User: A patch on KaiB has an oily floor of isoleucine, leucine and alanine, but its rim carries glutamates on one side and an arginine on another. How can a small helical binder cover the oil without leaving those charges unanswered? Here are the two chains.

Target, KaiB from Betaproteobacteria (possibly one domain of it): MGEHGKFKYRFLLYVTGRTPRSLRACANLRHICEQYLGGEGIAYELSLIDILEHPELAETAHILATPAMIRTAPPPVCRIIGDLSDAAKVLAALGILDSDLPSGPSHKENMP
Starting binder, 79 residues: SSEEFDFGFPDNPEDRERAKREIRRLIKKIREKAKNSKNGKKIERFLDIVERYLERLDDEEEFREIAQVLKDLLELIEQ

The predicted pose of the binder on its target:
């Protein structure tokens, strides 16, 4: 396992129980990753952590406001609270399309 | 069921304390329902942590999201 780790992006999604908001956040994050990372061939990993299964995490990780997405890779660590329904806001806060792609707009790779 | 819990996070101390009292009332309701729930002990532990944190909460966005978590949890238990 060298410096070229298996995943360029790593996300933790914290939820509190299997609520409609939790399910929406999971679906939204997966959709964002599939569309803006997977579609560009960028490797990523998503992990779901349910605080109801491990309540101590609420205190030790300082996570009470959920759903909460934590990007643990690449640095710096980034946190977004909410159900992630505004994809543009999530992408802007994460800078996903900024320095991780070749020069030029990655969104225009295959213009018809 | 939980739709009547409309929480603001006002700037002045008296209104802020009233908002926190509403959250504590919601927590009490969840504890009562949790006594007979499958995850009751874990829910009680989570609520203990929330109450401790609520004493020092000063961020409006966090307040709103925590209130929503509690509303969602109550709905989950009431199913």
């Amino acid at each position: 396992m060298g410096e070229h780790g298996k995943f360029k992006y790593r996300f933790l999604l914290y939820v509190t129980g299997r609520t409609p908001r939790s399910l929406r956040a999971c679906a939204n994050l997966r959709h964002i990753c599939e569309q803006y990372l997977g579609g560009e061939g960028i490797a990523y990993e998503l992990s779901l952590i349910d605080i109801l299964e491990h309540p101590e995490l609420a205190e030790t990780a300082h996570i009470l406001a959920t759903p909460a997405m934590i990007r643990t890779a690449p640095p710096p660590v980034c946190r977004i609270i909410g159900d992630l329904s505004d994809a543009a806001k999530v992408l802007a806060a994460l800078g996903i399309l900024d320095s991780d792609l070749p020069s030029g707009p990655s969104h225009k790779e295959n213009m018809p | 069921s939980s739709e009547e819990f409309d929480f603001g996070f006002p700037d002045n101390p008296e209104d802020r304390e009233r908002a926190k009292r509403e959250i504590r009332r919601l927590i009490k309701k969840i504890r009562e329902k949790a006594k007979n729930s499958k995850n009751g002990k874990k829910i009680e532990r989570f609520l203990d942590i929330v109450e401790r944190y609520l004493e020092r909460l000063d961020d409006e966005e966090e307040f709103r999201e925590i209130a929503q978590v509690l509303k969602d949890l109550l709905e989950l238990i009431e199913q």

Reply: By matching each part of the patch with a different kind of side chain. On the target, Ile51, Leu52, Leu64 and Ala65 form much of the oily surface, Glu53, Glu56 and Glu59 supply negative charge, and Arg21 supplies positive charge near Thr16 and Thr19. The binder answers with two helices. From helix 2, Phe46 lies on the oily part while Lys42, Arg45 and Arg52 face the glutamates. From helix 3, Glu65 and Asp72 pair with Arg21, and Ile66 and Val69 pack close by. All of this, the shapes and the rankings alike, comes from a computer model's predictions; no assay stands behind it.

User: Trial 1 takes two helix 3 residues near the target's Arg21 and makes both large and aromatic: Gln68→Trp and Asp72→Trp. What happens?

Reply: The pair scores far below the working design, which stays as the starting binder. Before the edits, Gln68 packs against Arg21, and Asp72 touches Thr19 and forms a salt bridge with Arg21. Afterwards the model cannot settle on a way to dock the two proteins, so there are no new contacts to read. Losing the negative charge opposite Arg21 probably hurts, but this trial cannot separate the two tryptophans.

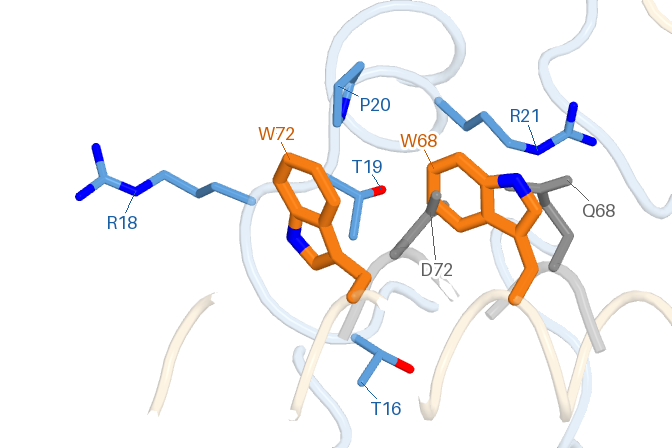
Binder edits Gln68→Trp and Asp72→Trp near target residues Thr16, Arg18, Thr19, Pro20 and Arg21, with the old side chains in gray, the new ones in orange and the target's residues in blue. Only one of the repeated predictions is pictured each time, with dashes for its possible hydrogen bonds; the text goes by what most predictions agree on, which may be fewer bonds.

User: Trial 2 moves to helix 2 with Ile49→Lys, and adds Leu76→Met on helix 3. Does a positive charge help beside Glu59?

Reply: No, the trial scores far below the working design. Ile49 originally packs on the target's Ala58 and Glu59. Lys49 gains a salt bridge with Glu59 but loses Ala58, and Arg52 of the binder loses its own salt bridge with that same glutamate. Lys42 also leaves Pro55, and Phe46 leaves Ala58. Residue 76 has only marginal contact either way. A likely reading is that the new charge duplicates a role Arg52 already fills, at the expense of oily contact.

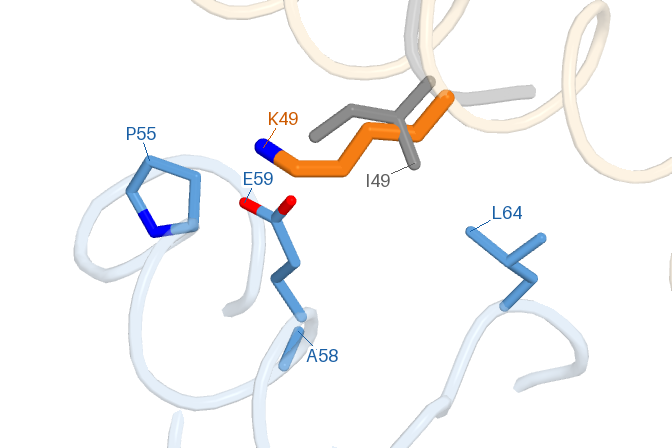
Binder edit Ile49→Lys beside target residues Pro55, Ala58, Glu59 and Leu64.

User: Trial 3 swaps oily for oily: Ile43→Met on helix 2 and Leu73→Val on helix 3. Both start out packed on the target's Leu52. Is either shape preferred?

Reply: The predictions show no clear preference: the trial scores level with the working design, and the edits are not carried forward. Met43 still packs on Leu52, while Val73 keeps only slight contact with Leu52 and Thr16. Elsewhere, Ile49 and Val50 pick up Leu64, and Glu62 forms a salt bridge with the target's Arg79, but Phe46 and Ile49 both lose Ala58. Since all the side chains involved in the edits are oily, the chemistry on offer may simply be too similar to matter.

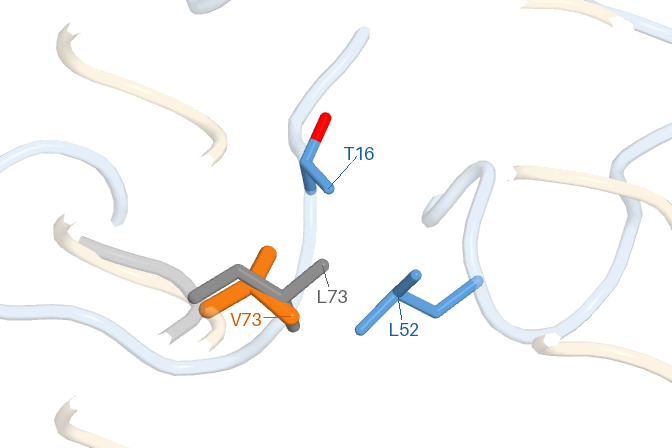
Binder edit Leu73→Val near target residues Thr16 and Leu52.

User: Trial 4 returns to helix 3 with Gln68→Arg and Leu76→Val. Can a longer, charged residue do better next to Arg21?

Reply: It scores below the working design. Arg68 still packs on the target's Arg21, as Gln68 does, but now two positive charges sit close together, and their repulsion is a plausible cost. Val76 packs on Thr19, where Leu76 has only loose contact with the loop from Gly17 to Thr19. Farther away, Phe46 loses Ala58 and Ile66 loses the target's Ala65. The two edits come together, so the drop cannot be pinned on the arginine alone.

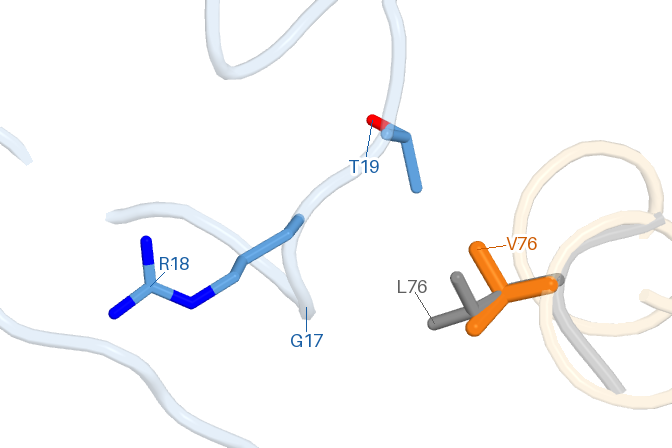
Binder edit Leu76→Val near target residues Gly17, Arg18 and Thr19.

User: Trial 5 trims two side chains: Ile49→Val on helix 2 and Val69→Gly on helix 3. How much does the interface need their bulk?

Reply: Enough that the trial scores below the working design. Val49 holds on to Glu59 but no longer reaches Ala58. Val69 packs on the target's Thr16 and Thr66, whereas Gly69 only grazes Thr66 and Arg21, probably because glycine has no side chain to pack with. Glu61 gains a salt bridge with the target's Lys89, but Lys42 loses its one with Glu53, and Phe46 loses both Thr16 and Ala58.

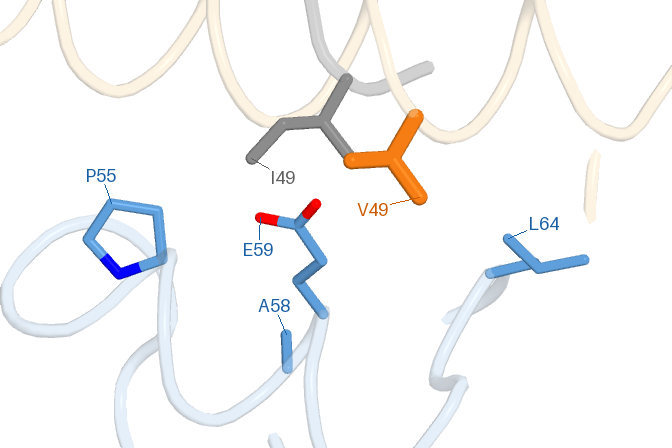
Binder edit Ile49→Val beside target residues Pro55, Ala58, Glu59 and Leu64.

User: Trial 6 puts a more polar ring in the middle of helix 2 with Phe46→His, and a larger one on helix 3 with Leu76→Phe. Does the oily floor accept the histidine?

Reply: The trial scores far below the working design. In that design, Phe46 packs on Thr16, Ile51, Ala58 and Leu64, a mostly oily set of neighbors. With both edits in place the model finds no dependable arrangement of the complex, so the new contacts are unknown. Histidine's polarity is a poor match for those neighbors and may be part of the trouble, though Phe76 could contribute too.

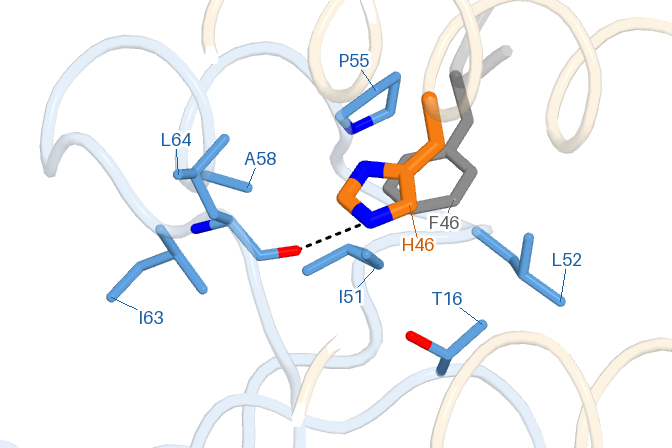
Binder edit Phe46→His among target residues Thr16, Ile51, Leu52, Pro55, Ala58, Ile63 and Leu64.

User: Trial 7 edits two helix 3 positions: Glu65→Asp, which shortens an acid, and Val69→Ser, which swaps an oily residue for a small polar one. What do they do?

Reply: Together they score above the working design, so Asp65 and Ser69 are carried forward. The gain comes despite a loss: Glu65 has a salt bridge with Arg21 and packs on Ala65 and Ile81, while Asp65 keeps only Ile81. Ser69 packs on Ala65 and Thr66, and its side chain makes hydrogen bonds to Thr66 and to that residue's backbone. Serine's hydroxyl seems well suited to a polar threonine, but no variant here isolates it. Tyr53 also gains His62, Leu57 gains Leu64 and Leu73 gains Thr16, while Lys42 loses its salt bridge with Glu53, Phe46 loses Thr16 and Ile49 loses Ala58.

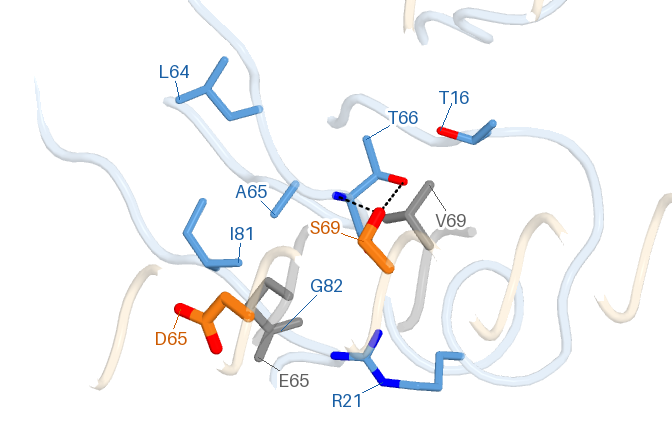
Binder edits Val69→Ser and Glu65→Asp near target residues Thr16, Arg21, Leu64, Ala65, Thr66, Ile81 and Gly82.

User: From that new working design, trial 8 tries Arg45→Ser on helix 2 and Ile66→Phe on helix 3. One side chain shrinks and the other grows. Which way does it go?

Reply: Down: it scores far below the working design. Arg45 packs on the target's Pro55 and pairs with Glu59, but Ser45 makes no lasting contact with the target, presumably because it is too short to reach. Phe66 still packs on Leu64, just as Ile66 does. Leu57 loses its own hold on Leu64. The visible loss is mainly at position 45, though the phenylalanine is not cleared of blame.

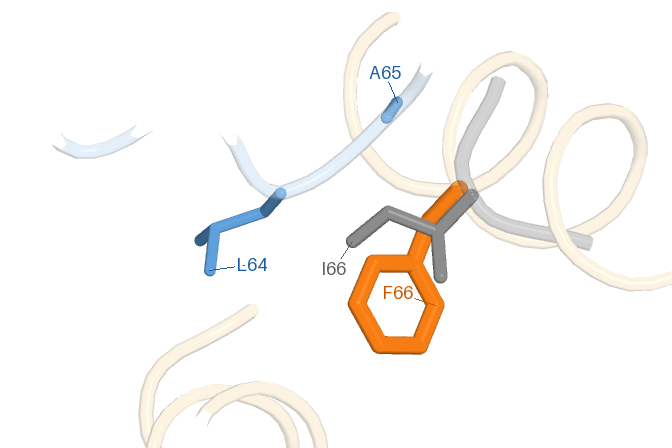
Binder edit Ile66→Phe near target residues Leu64 and Ala65.

User: Trial 9 adds a hydroxyl to the central ring with Phe46→Tyr, and restores the longer acid with Asp65→Glu. Do the extra polar contacts pay?

Reply: They do not, and the trial scores below the working design. Tyr46 keeps Ile51 and Ala58, and its side chain gains a hydrogen bond to the backbone of Leu64, but it no longer packs on Leu64. Glu65 recovers the salt bridge with Arg21 and keeps Ile81. Leu76 loses Gly17. One inference is that a polar hydroxyl is costly at such an oily spot, even when it finds a partner.

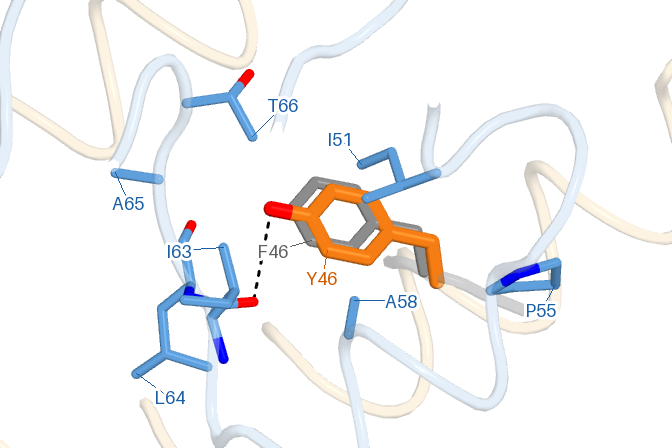
Binder edit Phe46→Tyr among target residues Ile51, Pro55, Ala58, Ile63, Leu64, Ala65 and Thr66.

User: Trial 10 has Ile49→Val again, now in the newer background, with Asp65→Gly on helix 3. Is the smaller pair tolerated?

Reply: Not fully; it scores below the working design. Val49 packs on Glu59 and also reaches Leu64, so that position loses no contact. Gly65 merely skims Ala65, Thr66 and Ile81, where Asp65 packs on Ile81; the missing side chain is a likely weakness. Lys42 regains its salt bridge with Glu53, Phe46 regains Thr16, and Glu62 pairs with Arg79. Against that, Phe46 and Leu57 both lose Leu64, and Ser69 loses Ala65.

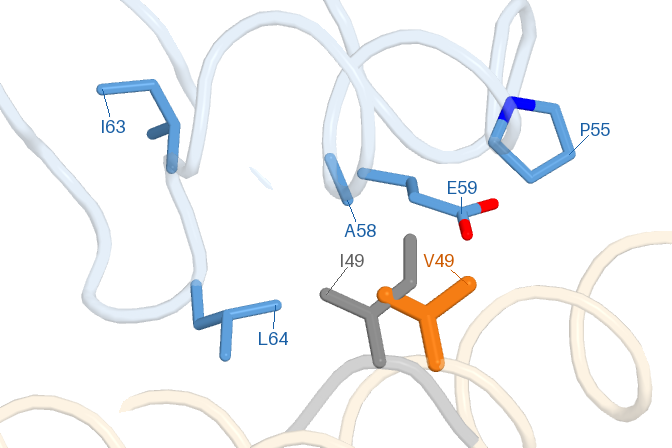
Binder edit Ile49→Val beside target residues Pro55, Ala58, Glu59, Ile63 and Leu64.

User: Trial 11 replaces both helix 3 acids, with Asp65→Ile and Asp72→Trp. What becomes of Arg21?

Reply: It loses its charged partner, and the trial scores far below the working design. Asp72 touches Thr19 and forms a salt bridge with Arg21; Trp72 packs on Arg21 and Pro67 instead. Ile65 still packs on Ile81, as Asp65 does. Gln68 leaves Arg21, Ser69 loses one of its hydrogen bonds to Thr66, and Leu57 leaves Leu64. Tryptophan can cover the arginine but cannot balance its charge, which may explain part of the fall.

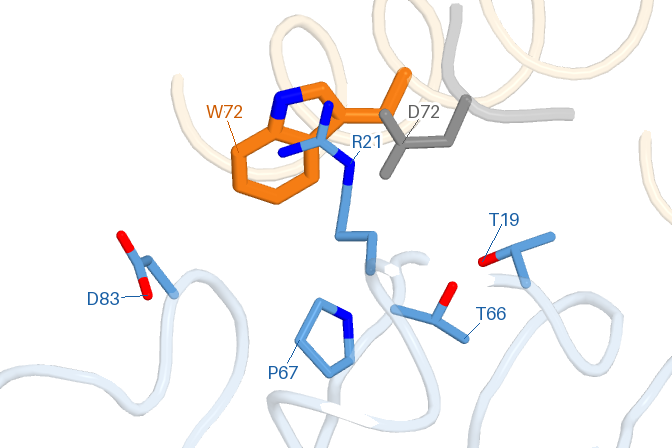
Binder edit Asp72→Trp near target residues Thr19, Arg21, Thr66, Pro67 and Asp83.

User: Trial 12 pairs Asp65→Ser with Leu76→His, both on helix 3. Are these polar replacements mild or harmful?

Reply: Harmful, by the predictions: the trial scores far below the working design. Ser65 only brushes Ala65 and Ile81, while Asp65 packs on Ile81. His76 keeps Thr19 but gives up Gly17, which Leu76 also touches. Tyr53 loses His62 and Leu57 loses Leu64. These are modest changes, and they do not explain so large a drop.

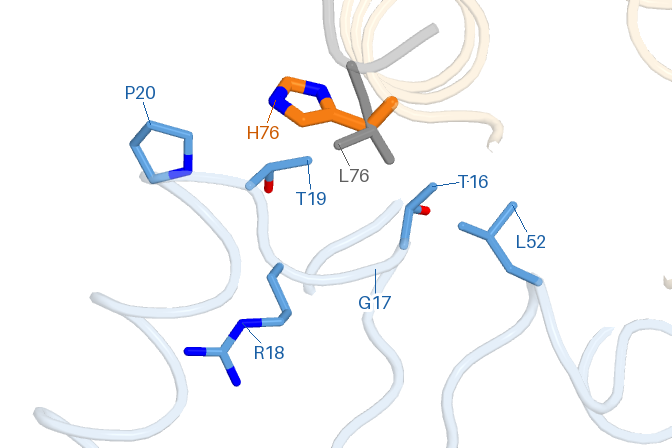
Binder edit Leu76→His near target residues Thr16, Gly17, Arg18, Thr19, Pro20 and Leu52.

User: Trial 13 removes two positive charges from helix 2, with Lys42→Phe and Arg52→Asn. Does the glutamate side of the patch miss them?

Reply: It appears to, since the trial scores below the working design. Phe42 packs on Leu52 and Pro55 exactly as Lys42 does. Asn52, however, has no stable contact with the target, so Arg52's salt bridge with Glu59 is gone; asparagine carries no charge to replace it. Leu76 gains Thr16, but Tyr53 loses His62, Leu57 loses Leu64 and Ser69 loses one hydrogen bond to Thr66.

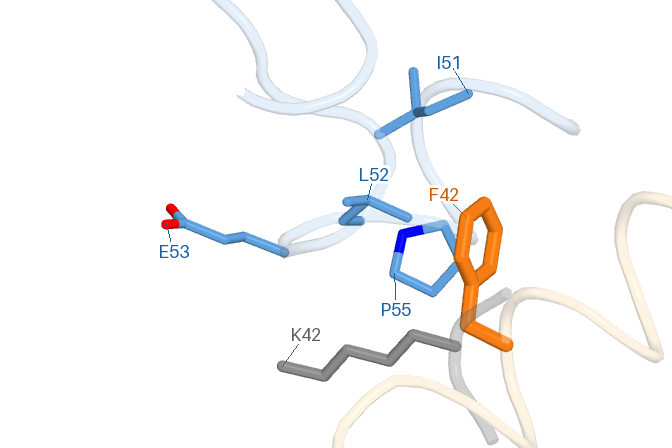
Binder edit Lys42→Phe near target residues Ile51, Leu52, Glu53 and Pro55.

User: Trial 14 shortens two oily residues, Ile43→Val on helix 2 and Leu76→Val on helix 3. Is valine enough?

Reply: Apparently not: the trial scores below the working design. Ile43 packs on Leu52, but Val43 scarcely meets it. Val76 keeps Thr19 and loses Gly17. Tyr53 also loses His62. Smaller side chains probably cover less of the target here, although the two valines are not tested separately.

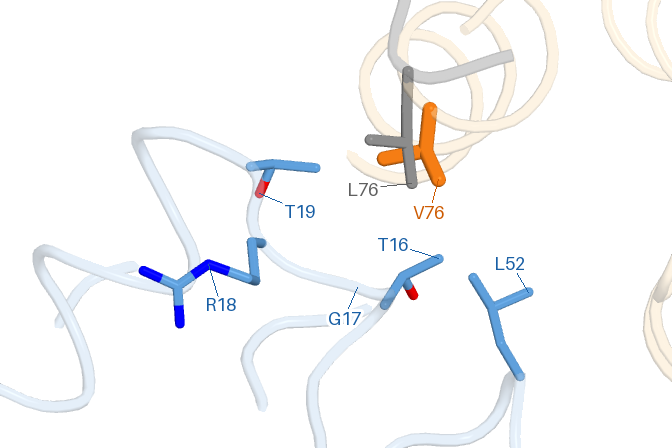
Binder edit Leu76→Val near target residues Thr16, Gly17, Arg18, Thr19 and Leu52.

User: Trial 15 brings two aromatic residues to helix 2: Arg45→Tyr, which gives up a charge facing Glu59, and Ile49→Phe. How do they fare?

Reply: They score above the working design, and both are carried forward. Arg45 packs on Pro55 and has a salt bridge with Glu59. Tyr45 packs on Pro55, Glu56 and Glu59, and trades the salt bridge for a hydrogen bond to Glu59. Ile49 packs only on Glu59, while Phe49 spreads over Glu59, His62, Ile63 and Leu64. Leu76 loses Gly17. The larger rings plausibly help by covering more of the target, but the credit belongs to the pair.

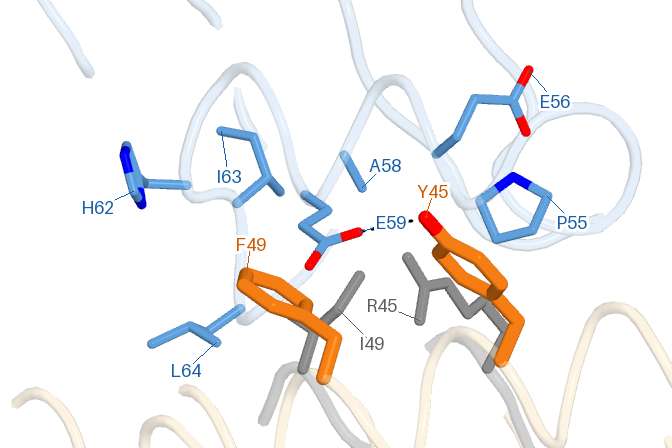
Binder edits Ile49→Phe and Arg45→Tyr near target residues Pro55, Glu56, Ala58, Glu59, His62, Ile63 and Leu64.

User: With Tyr45 and Phe49 in place, trial 16 makes two close substitutions on helix 3: Ile66→Val and Ser69→Thr. Does the model notice?

Reply: Barely; the trial scores level with the working design, which stays unchanged. Val66 still packs on Leu64. Thr69 still packs on Ala65 and Thr66 and keeps the hydrogen bond to Thr66's backbone, but loses the other one. Asn39 leaves Leu52, and Phe46 and Leu57 leave Leu64. Both replacements preserve the basic chemistry, one oily and one with a hydroxyl, which may be why the outcome hardly moves.

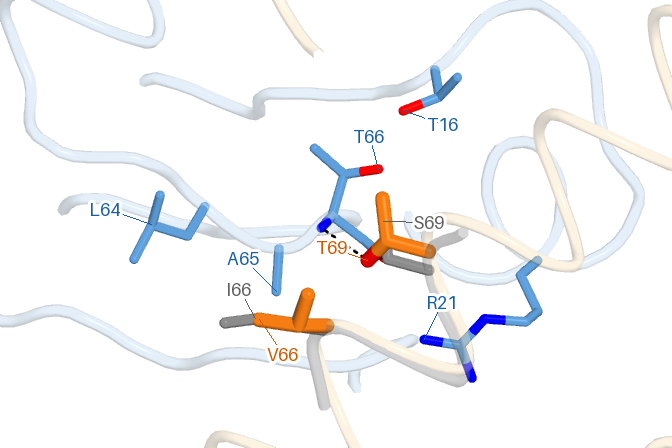
Binder edits Ser69→Thr and Ile66→Val near target residues Thr16, Arg21, Leu64, Ala65 and Thr66.

User: Trial 17 removes one positive charge and adds another: Arg52→Val on helix 2 and Leu76→Arg on helix 3. Is it an even trade?

Reply: No, it scores below the working design. Val52 makes no firm contact with the target, so the salt bridge with Glu59 disappears, and an oily side chain cannot replace it. Arg76 actually touches more than Leu76 does, packing on Gly17, Thr19 and Leu52 rather than Thr19 alone. Lys42 gains Glu53, but Phe46 loses Leu64 and Phe49 loses Ile63. More contact at position 76 does not rescue the pair.

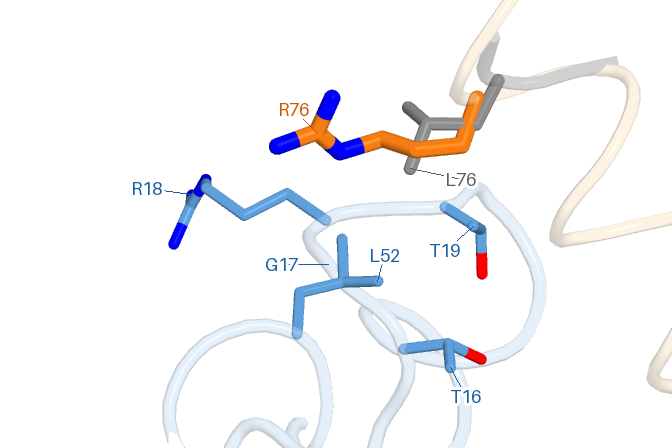
Binder edit Leu76→Arg near target residues Thr16, Gly17, Arg18, Thr19 and Leu52.

User: Which design is best overall, and what does it carry?

Reply: The best is the one from trial 15, with four changes from the start: Arg45→Tyr, Ile49→Phe, Glu65→Asp and Val69→Ser. It scores far above the starting binder, and the model is confident in its predicted interface.

Final binder: SSEEFDFGFPDNPEDRERAKREIRRLIKKIREKAKNSKNGKKIEYFLDFVERYLERLDDEEEFRDIAQSLKDLLELIEQ

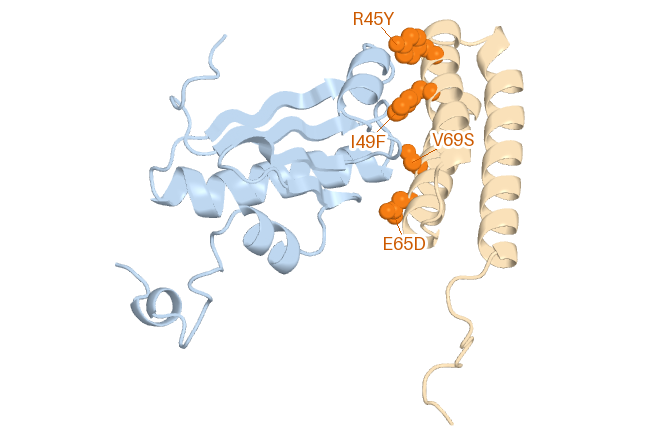
The whole final complex, with the target in pale blue, the binder in pale orange and the side chains that differ from the start shown as orange spheres.

User: So what does this target want from a binder?

Reply: The predictions favor an oily, aromatic center on helix 2. Phe46 suits Ile51, Ala58 and Leu64, and both trials that make it more polar score lower. Position 49 favors phenylalanine; lysine and valine there appear only in lower-scoring pairs. Position 45 needs reach toward Pro55 and Glu59, which tyrosine and arginine have and serine lacks.

Charge matters at the rim. Arg52 answers Glu59, and both trials that remove it score lower. Asp72 answers Arg21, and both trials that put tryptophan there score far lower. Beside it, Gln68 is best left neutral and modest in size, though its arginine and tryptophan variants are each tested with a partner edit.

On helix 3, position 69 favors a small hydroxyl side chain facing Thr66: serine is in the best design, threonine comes out level in its pair, and glycine sits in a losing one. Asp65 is the best choice seen at its position, even though it lacks the salt bridge with Arg21 that glutamate makes, so more charge pairing is not always better. Leu76 is worth keeping, since every trial that changes it scores lower, always with a second edit. Positions 43, 66 and 73 want oily residues and allow some variation in shape.

What to avoid, then, is polarity in the oily center, lost charge opposite Glu59 or Arg21, and side chains too small to reach the target. Because the edits come in pairs, these are leanings of the model rather than proven rules.